Client: Which surface of the target does my binder cover? The target is a mannosyl-glycoprotein endo-beta-N-acetylglucosamidase-like domain-containing protein from Mycobacteriaceae, possibly just one domain of it, and the design is a 76-residue minibinder.

Target: MGKLTPDSTPGEVFAAVLAEAKARGYTLEEGLACAATMLQESSGNPRAVSSNGLWVGPFQQDTSYPGRSDPNTAIAEFFNRLDEKRASAGASSDIWKNIFWLQQRPGISTAEEAFSGGRQDYLTEIQSQLPRATQMYRDLSVVQERVRA

Starting binder: VARRDRDDERLRELKRIAAQLQRQLWQLEDMLEEAESSEDAGGAGNRERIEYLEDQIEGLEEEIEQVREMIERLRQ

Predicted complex (target, then binder):
């Protein structure tokens, strides 16, 4: 059951990412790291499609992601796979390393192996989106306070 | 001052796009490496996949070069 449509705003997509993280027991800091990843990949555009059509949606997922055309499914599958990484023996305590590991090719056994593989500039780019994610969270919190008054 | 702010914002967005394209490029390169190392590497279906991936890689490399040129122009 998802609330997002192709007409959803980036703020609505962002809120859905944080809501899913919270529902799965992520801390706010961890949820913001996931949202920063979404901002790096699509700026929150639920209709994002790469120029060649191979990557789709808020997380720019490839064809290995079932249902990736539906932003609700795309978000759920991002977290399903991240949860699998975090539950495995190869997990890091650092959410950023687990997210980076998720983005690597199959067959890499640990988050630390992924991190040492020479593509760390991409992780730096995801982390660079954290100020943007933090501001979007603050904006969302202000709106929610006004509604709950 | 307003022009500089717009150029800074555009520069940040171009850098985001370049990083996104670079991630997509290394994913295609990984897929190509897998296809080339397959036991079926000489099969007609696998050759078609290799050619497809090579075409996609070439296209992505061209996009990256275009974005890098745009970045360089804004920095001058």
């Amino acid at each position: 059951m998802g609330k997002l449509t192709p007409d959803s705003t980036p703020g609505e997509v962002f809120a859905a990412v944080l809501a899913e993280a919270k529902a799965r027991g992520y801390t706010l800091e961890e949820g913001l790291a996931c949202a920063a990843t979404m901002l790096q990949e699509s700026s929150g555009n639920p209709r994002a499609v790469s120029s060649n059509g191979l990557w789709v949606g808020p997380f720019q997922q490839d064809t290995s992601y079932p249902g990736r055309s539906d932003p609700n499914t795309a978000i759920a599958e991002f977290f399903n796979r991240l949860d699998e990484k975090r539950a495995s023996a190869g997990a890091s305590s650092d959410i950023w390393k687990n997210i980076f590991w998720l983005q690597q090719r199959p067959g890499i056994s640990t988050a630390e192996e992924a991190f040492s593989g020479g593509r760390q500039d991409y992780l730096t780019e995801i982390q660079s989106q954290l100020p943007r994610a933090t501001q979007m969270y603050r904006d969302l919190s202000v709106v929610q306070e006004r509604v709950r008054a | 001052v307003a022009r500089r702010d717009r150029d800074d914002e555009r520069l940040r967005e171009l850098k985001r796009i370049a990083a996104q394209l670079q991630r997509q490029l290394w994913q295609l390169e990984d897929m190509l490496e897998e296809a080339e190392s397959s036991e079926d590497a000489g099969g007609a279906g696998n050759r078609e996949r290799i050619e497809y991936l090579e075409d996609q890689i070439e296209g992505l490399e061209e996009e990256i070069e275009q974005v890098r040129e745009m970045i360089e122009r804004l920095r001058q």

Consultant: It covers a patch of loops and helices that includes the target's Gln40 to Ser43, Ser50 to Trp55, Gln60, Asp62, Arg105 and Arg119 to Glu125. The binder's first helix makes most of the contacts, and its second reaches the loop around target Asn52. All structures and outcomes here are computed predictions, with no binding measurements behind them.

Client: Binder Trp26, in the first helix, rests against target Arg119. What is your verdict on p.Trp26Lys: tighter, looser or the same?

Consultant: Much looser, as predicted. Lys26 finds no lasting contact and the binder shifts. Its Gln27 loses a hydrogen bond to target Asp62, and its Asp30 a salt bridge to Arg119. A broad aromatic ring probably suits the arginine, whereas lysine brings a like charge.

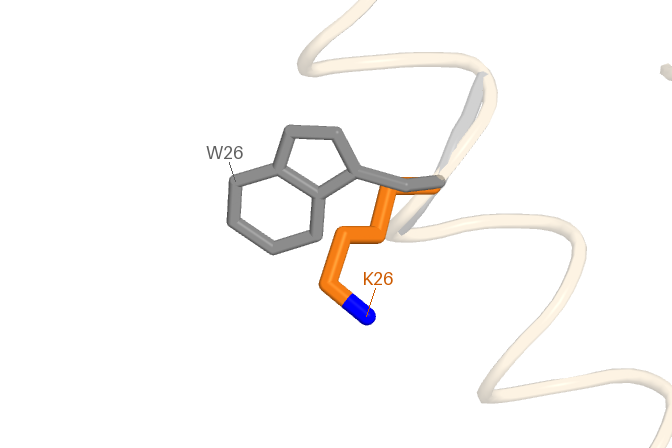
The p.Trp26Lys site, with the old binder laid onto the new pose, the old side chain gray and the new one orange; target residues, blue in these close-ups, are too distant to be drawn. Throughout, dashed lines are the polar contacts of just the one model drawn; the text follows the consensus of the predictions, so the two can differ.

Client: Binder Tyr52, in the second helix, only grazes target Leu54. Is the binder improved by p.Tyr52Asp?

Consultant: It appears not; predicted binding hardly changes. Asp52 has no steady partner, so the ring was probably contributing little. The parent, meaning the best design so far, stays as it is.

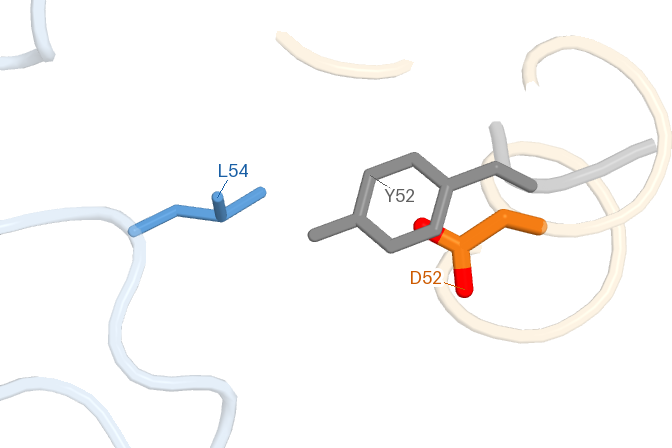
The p.Tyr52Asp replacement beside target Leu54.

Client: Binder Leu60, in the same helix, brushes target Trp55. How does p.Leu60Tyr affect the thermodynamic favourability of binding?

Consultant: It is essentially unaffected in the model. Tyr60 lies against target Ser51 and Asn52 and hydrogen-bonds to the latter, but binder Gln27 loses its bond to Asp62. Gain and loss may cancel, and the parent keeps leucine.

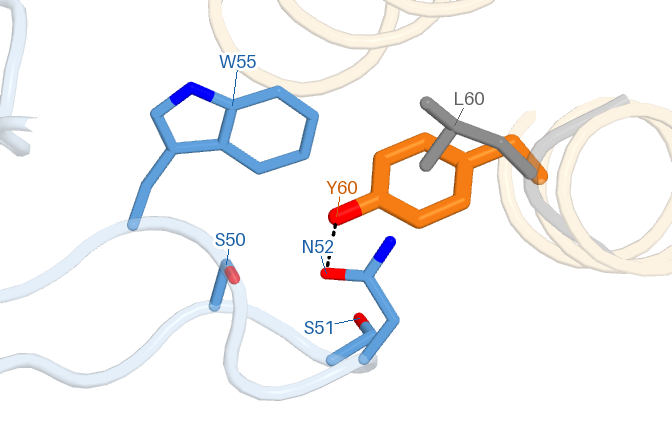
The p.Leu60Tyr replacement with target Ser50, Ser51, Asn52 and Trp55.

Client: Back in the first helix, binder Gln24 sits against target Trp55. Tighter, looser or the same with p.Gln24Ala?

Consultant: Far looser, by prediction. The mutant cannot be placed reliably, so there are no new contacts to read. Alanine may be too short to cover the tryptophan.

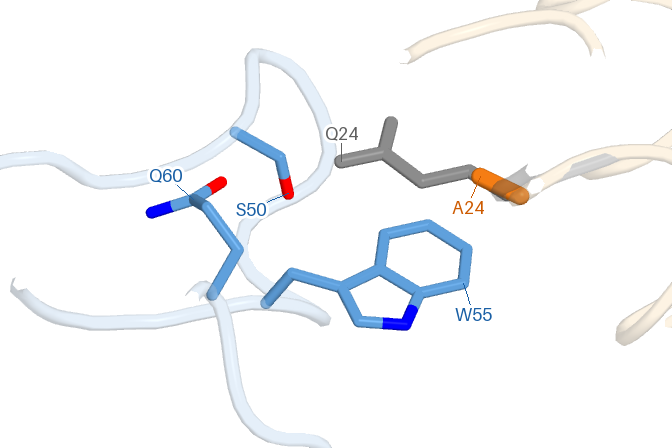
The p.Gln24Ala mutant laid onto the parent's pose, with target Ser50, Trp55 and Gln60.

Client: Binder Ala19, also in the first helix, touches target Glu125. Does p.Ala19Glu improve matters?

Consultant: It appears not; modelled binding worsens sharply. Glu19 still touches Glu125 and comes close to target Asp121, so repulsion among acids is a likely cause. Binder Gln20 gains a hydrogen bond to target Gln60, but the Gln27 bond to Asp62 and the Asp30 bridge to Arg119 both go.

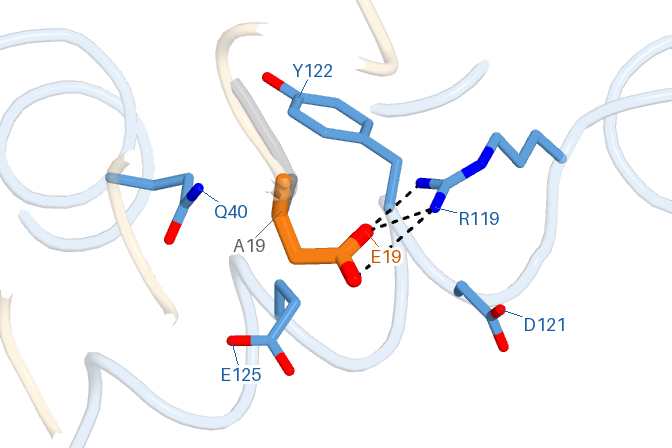
The p.Ala19Glu replacement with target Asp121, Tyr122 and Glu125.

Client: How is favourability affected by p.Gln24Tyr, which swaps the glutamine against target Trp55 for a ring?

Consultant: It is predicted to fall steeply, and no trustworthy pose emerges. Since both a smaller and a larger side chain fare badly, the site may need glutamine's particular shape and polarity.

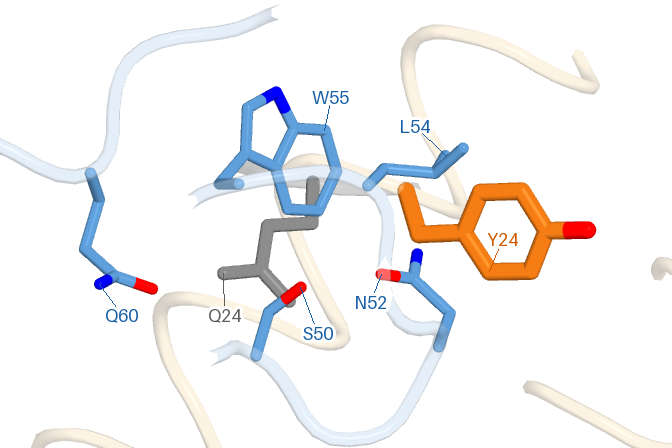
The p.Gln24Tyr replacement with target Asn52, Leu54, Trp55 and Gln60.

Client: Your verdict on p.Ala19Phe, again at the alanine touching target Glu125?

Consultant: Tighter, according to the prediction. Phe19 spreads across target Asp121, Tyr122 and Glu125. It probably fills space that alanine leaves open, without bringing a charge to the acids. This mutant becomes the parent.

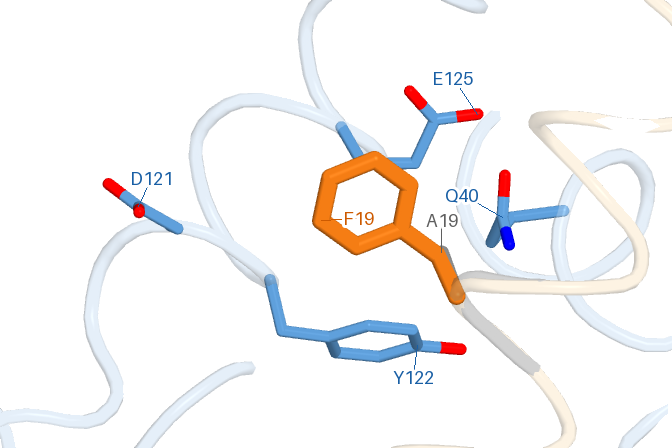
The p.Ala19Phe replacement with target Gln40, Asp121, Tyr122 and Glu125.

Client: Its neighbour, binder Gln20, hydrogen-bonds to the backbone of target Glu41. Is the new parent improved by p.Gln20Val?

Consultant: It appears so; predicted binding strengthens. Val20 nestles against target Gln40 and Glu41, and binder Arg16 now bonds to the Glu41 backbone. Valine seems to add compact nonpolar contact while arginine takes over the polar role. The parent now carries p.Ala19Phe/p.Gln20Val.

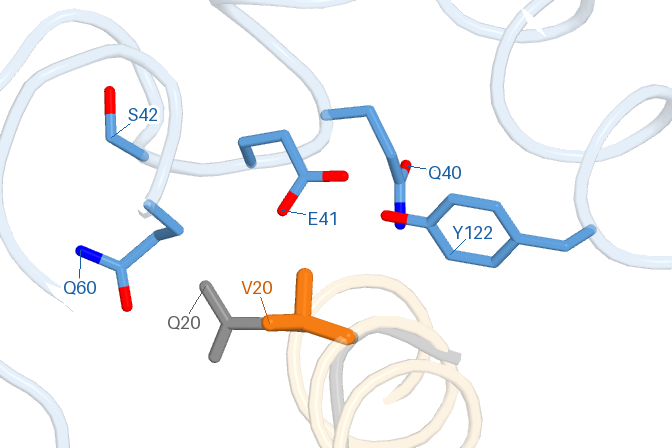
The p.Gln20Val replacement with target Gln40, Glu41, Ser42 and Gln60.

Client: Binder Phe19 lies across target Asp121, Tyr122 and Glu125. What does p.Phe19Tyr do to favourability?

Consultant: It goes down in the model. Tyr19 keeps only Glu125. Binder Arg23 gains a bond to the backbone of target Gln103 and Trp26 meets target Gln104, while Asp30 stops resting on Arg105. The added hydroxyl may fit poorly and nudge the helix, so phenylalanine stays.

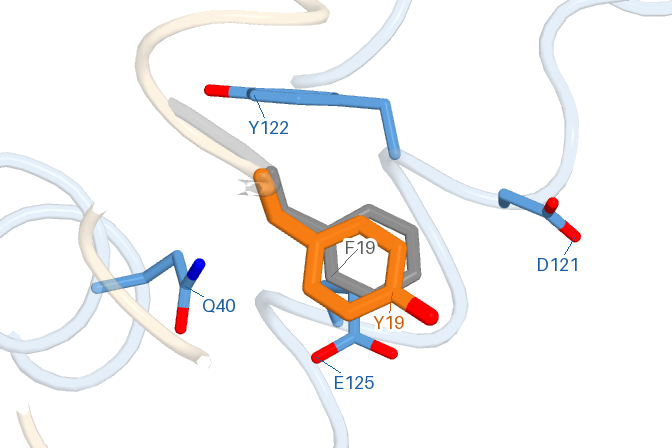
The p.Phe19Tyr replacement with target Gln40, Asp121, Tyr122 and Glu125.

Client: Binder Glu39, late in the first helix, has no steady target contact. Tighter, looser or the same with p.Glu39Pro?

Consultant: About the same, as computed. Pro39 makes no lasting contact either. Proline can disrupt a helix, but this position is presumably too peripheral for that to matter. The parent is unchanged.

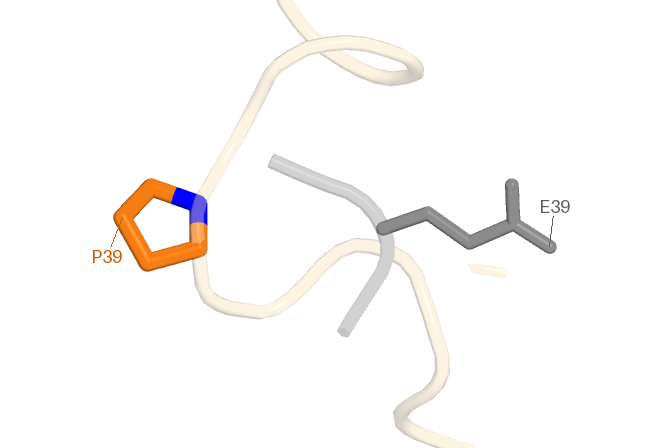
The p.Glu39Pro site, with the old binder laid onto the new pose and no target residue near enough to draw.

Client: Binder Trp26 still rests on target Arg119. Does p.Trp26Lys help now that the parent has Phe19 and Val20?

Consultant: It appears not; predicted binding is again far worse, this time without a dependable pose. The gains at 19 and 20 do not seem to make up for losing the ring.

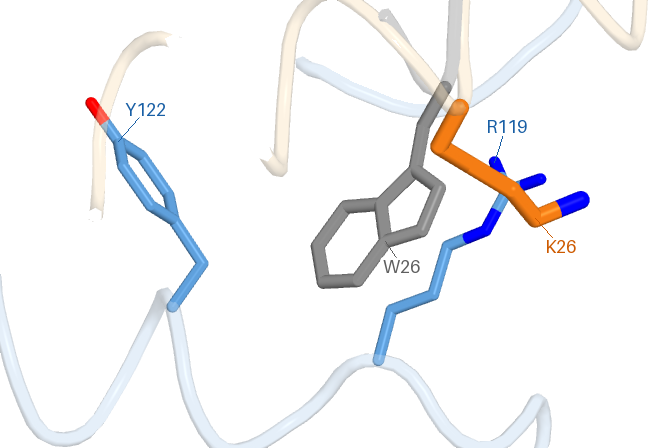
The p.Trp26Lys mutant laid onto the parent's pose, with target Arg119 and Tyr122.

Client: Binder Arg16, in the first helix, lies against target Gln40 and hydrogen-bonds to it, to Ser43 and to the Glu41 backbone. How does p.Arg16Tyr affect favourability?

Consultant: The model has it dropping heavily and leaves the binder's position uncertain. A stiff tyrosine probably cannot reproduce the bonds made by arginine's flexible chain and branched tip.

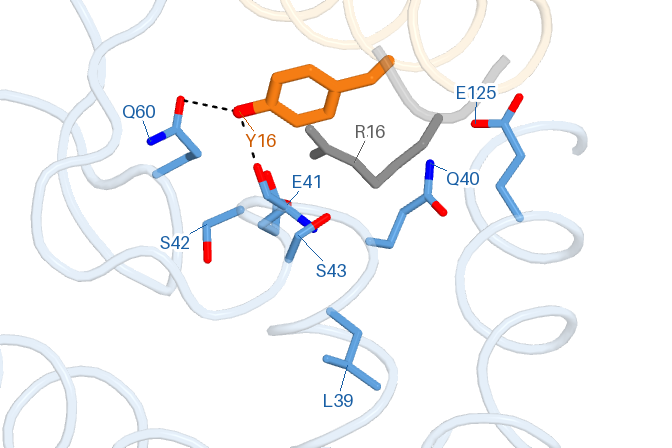
The p.Arg16Tyr replacement with target Gln40, Glu41, Ser42 and Ser43.

Client: Binder Asp30, further along that helix, touches target Arg105 and forms a salt bridge with Arg119. Your verdict on p.Asp30Asn?

Consultant: Looser, by prediction. Asn30 still touches Arg105, but the bridge to Arg119 is gone, and a new one from binder Glu33 to Arg105 does not compensate. Asparagine is nearly the same shape, so the charge is probably what counts.

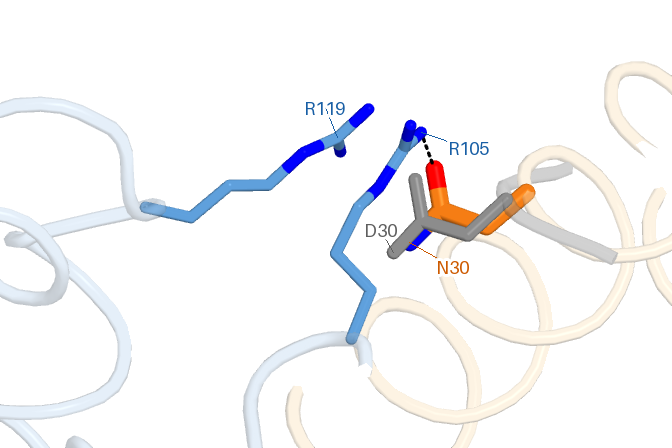
The p.Asp30Asn replacement with target Arg105 and Arg119.

Client: Binder Val20 sits against target Gln40 and Glu41. Is p.Val20Gly an improvement?

Consultant: It appears not; computed binding weakens. Gly20 scarcely reaches Gln40, and binder Arg16 loses its bond to the Glu41 backbone. That suggests valine contributes its own packing, beyond simply removing glutamine. Glycine may also loosen the helix.

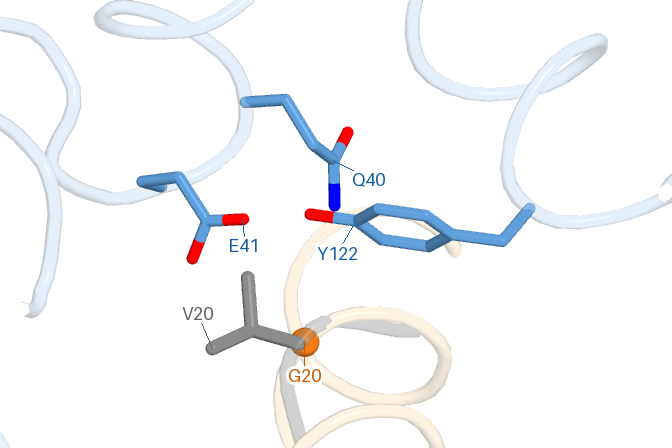
The p.Val20Gly replacement with target Gln40, Glu41 and Tyr122.

Client: In this parent, binder Gln24 both touches target Trp55 and hydrogen-bonds to Gln60. What happens to favourability with p.Gln24Trp?

Consultant: It is expected to fall a long way, with no credible placement of the binder. Tryptophan may be too bulky, and like alanine and tyrosine it lacks glutamine's amide.

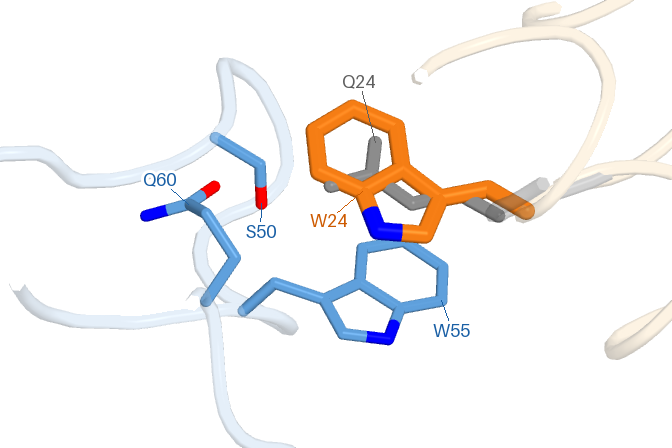
The p.Gln24Trp mutant laid onto the parent's pose, with target Ser50, Trp55 and Gln60.

Client: Binder Arg23 lies against target Glu41 and Tyr122, forms a salt bridge with Glu41 and bonds to the Gln60 backbone. Tighter, looser or the same with p.Arg23Glu?

Consultant: Much looser in the prediction, which settles on no reliable pose. Reversing the charge would put an acid beside Glu41, probably turning attraction into repulsion.

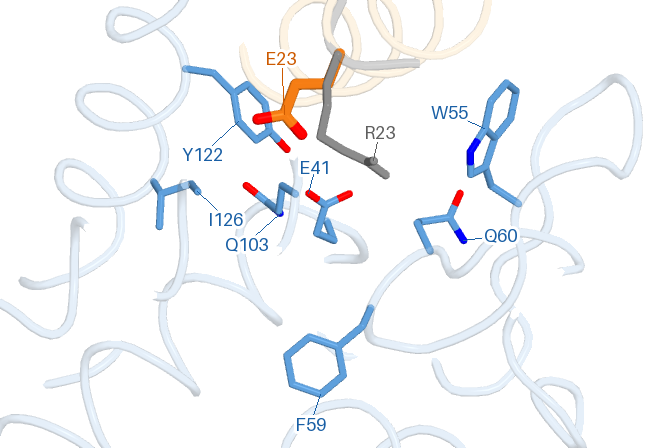
The p.Arg23Glu mutant laid onto the parent's pose, with target Glu41, Gln60 and Tyr122.

Client: Is the binder improved by p.Trp26Asp, which replaces the ring against target Arg119 with an acid?

Consultant: It appears not; predicted binding is far worse. Asp26 does form a salt bridge with Arg119, but binder Asp30 loses its own, so the bridge merely moves. With both lysine and aspartate faring badly, the missing ring is the likelier explanation than charge alone.

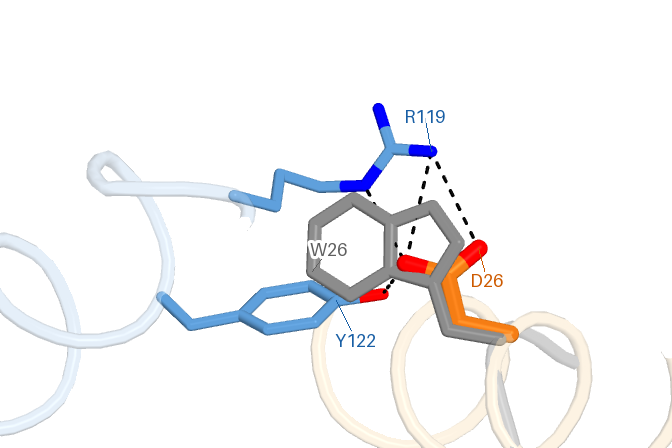
The p.Trp26Asp replacement with target Arg119 and Tyr122.

Client: Which design comes out best overall?

Consultant: The one carrying p.Ala19Phe/p.Gln20Val. It is predicted to bind better than the starting design, and its interface is modelled with confidence.

Final binder: VARRDRDDERLRELKRIAFVLQRQLWQLEDMLEEAESSEDAGGAGNRERIEYLEDQIEGLEEEIEQVREMIERLRQ

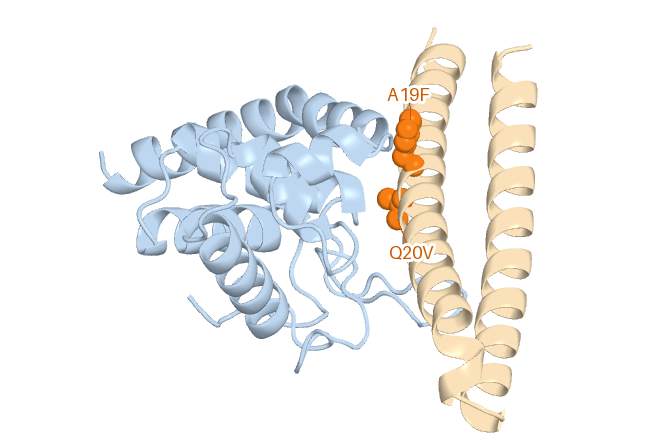
The final complex, with the target pale blue, the binder pale orange and the side chains of p.Ala19Phe/p.Gln20Val as orange spheres.

Client: What does this target want from a binder?

Consultant: The predictions favour a first helix that combines polar anchors with well-fitted nonpolar side chains. They favour arginine at binder position 16 for the target's Gln40 to Ser43 stretch, arginine at 23 for Glu41, and glutamine at 24 for Trp55 and Gln60. Target Arg119 appears best served by tryptophan at 26 together with aspartate at 30. Phenylalanine at 19 suits Asp121, Tyr122 and Glu125, and valine at 20 suits Gln40 and Glu41.

Binder Lys15, Gln27, Leu28, Gln56 and Glu63 also make contacts, but no mutant tests them. Positions 39, 52 and 60 tolerate the replacements tried, without predicted gain.

The predictions argue against acids at 19 or 23, tyrosine at 16 or 19, glycine at 20, alanine or large rings at 24, trading the ring at 26 for a charge, and neutralising 30. They also caution against counting on a new hydrogen bond or salt bridge that comes at the cost of an existing one.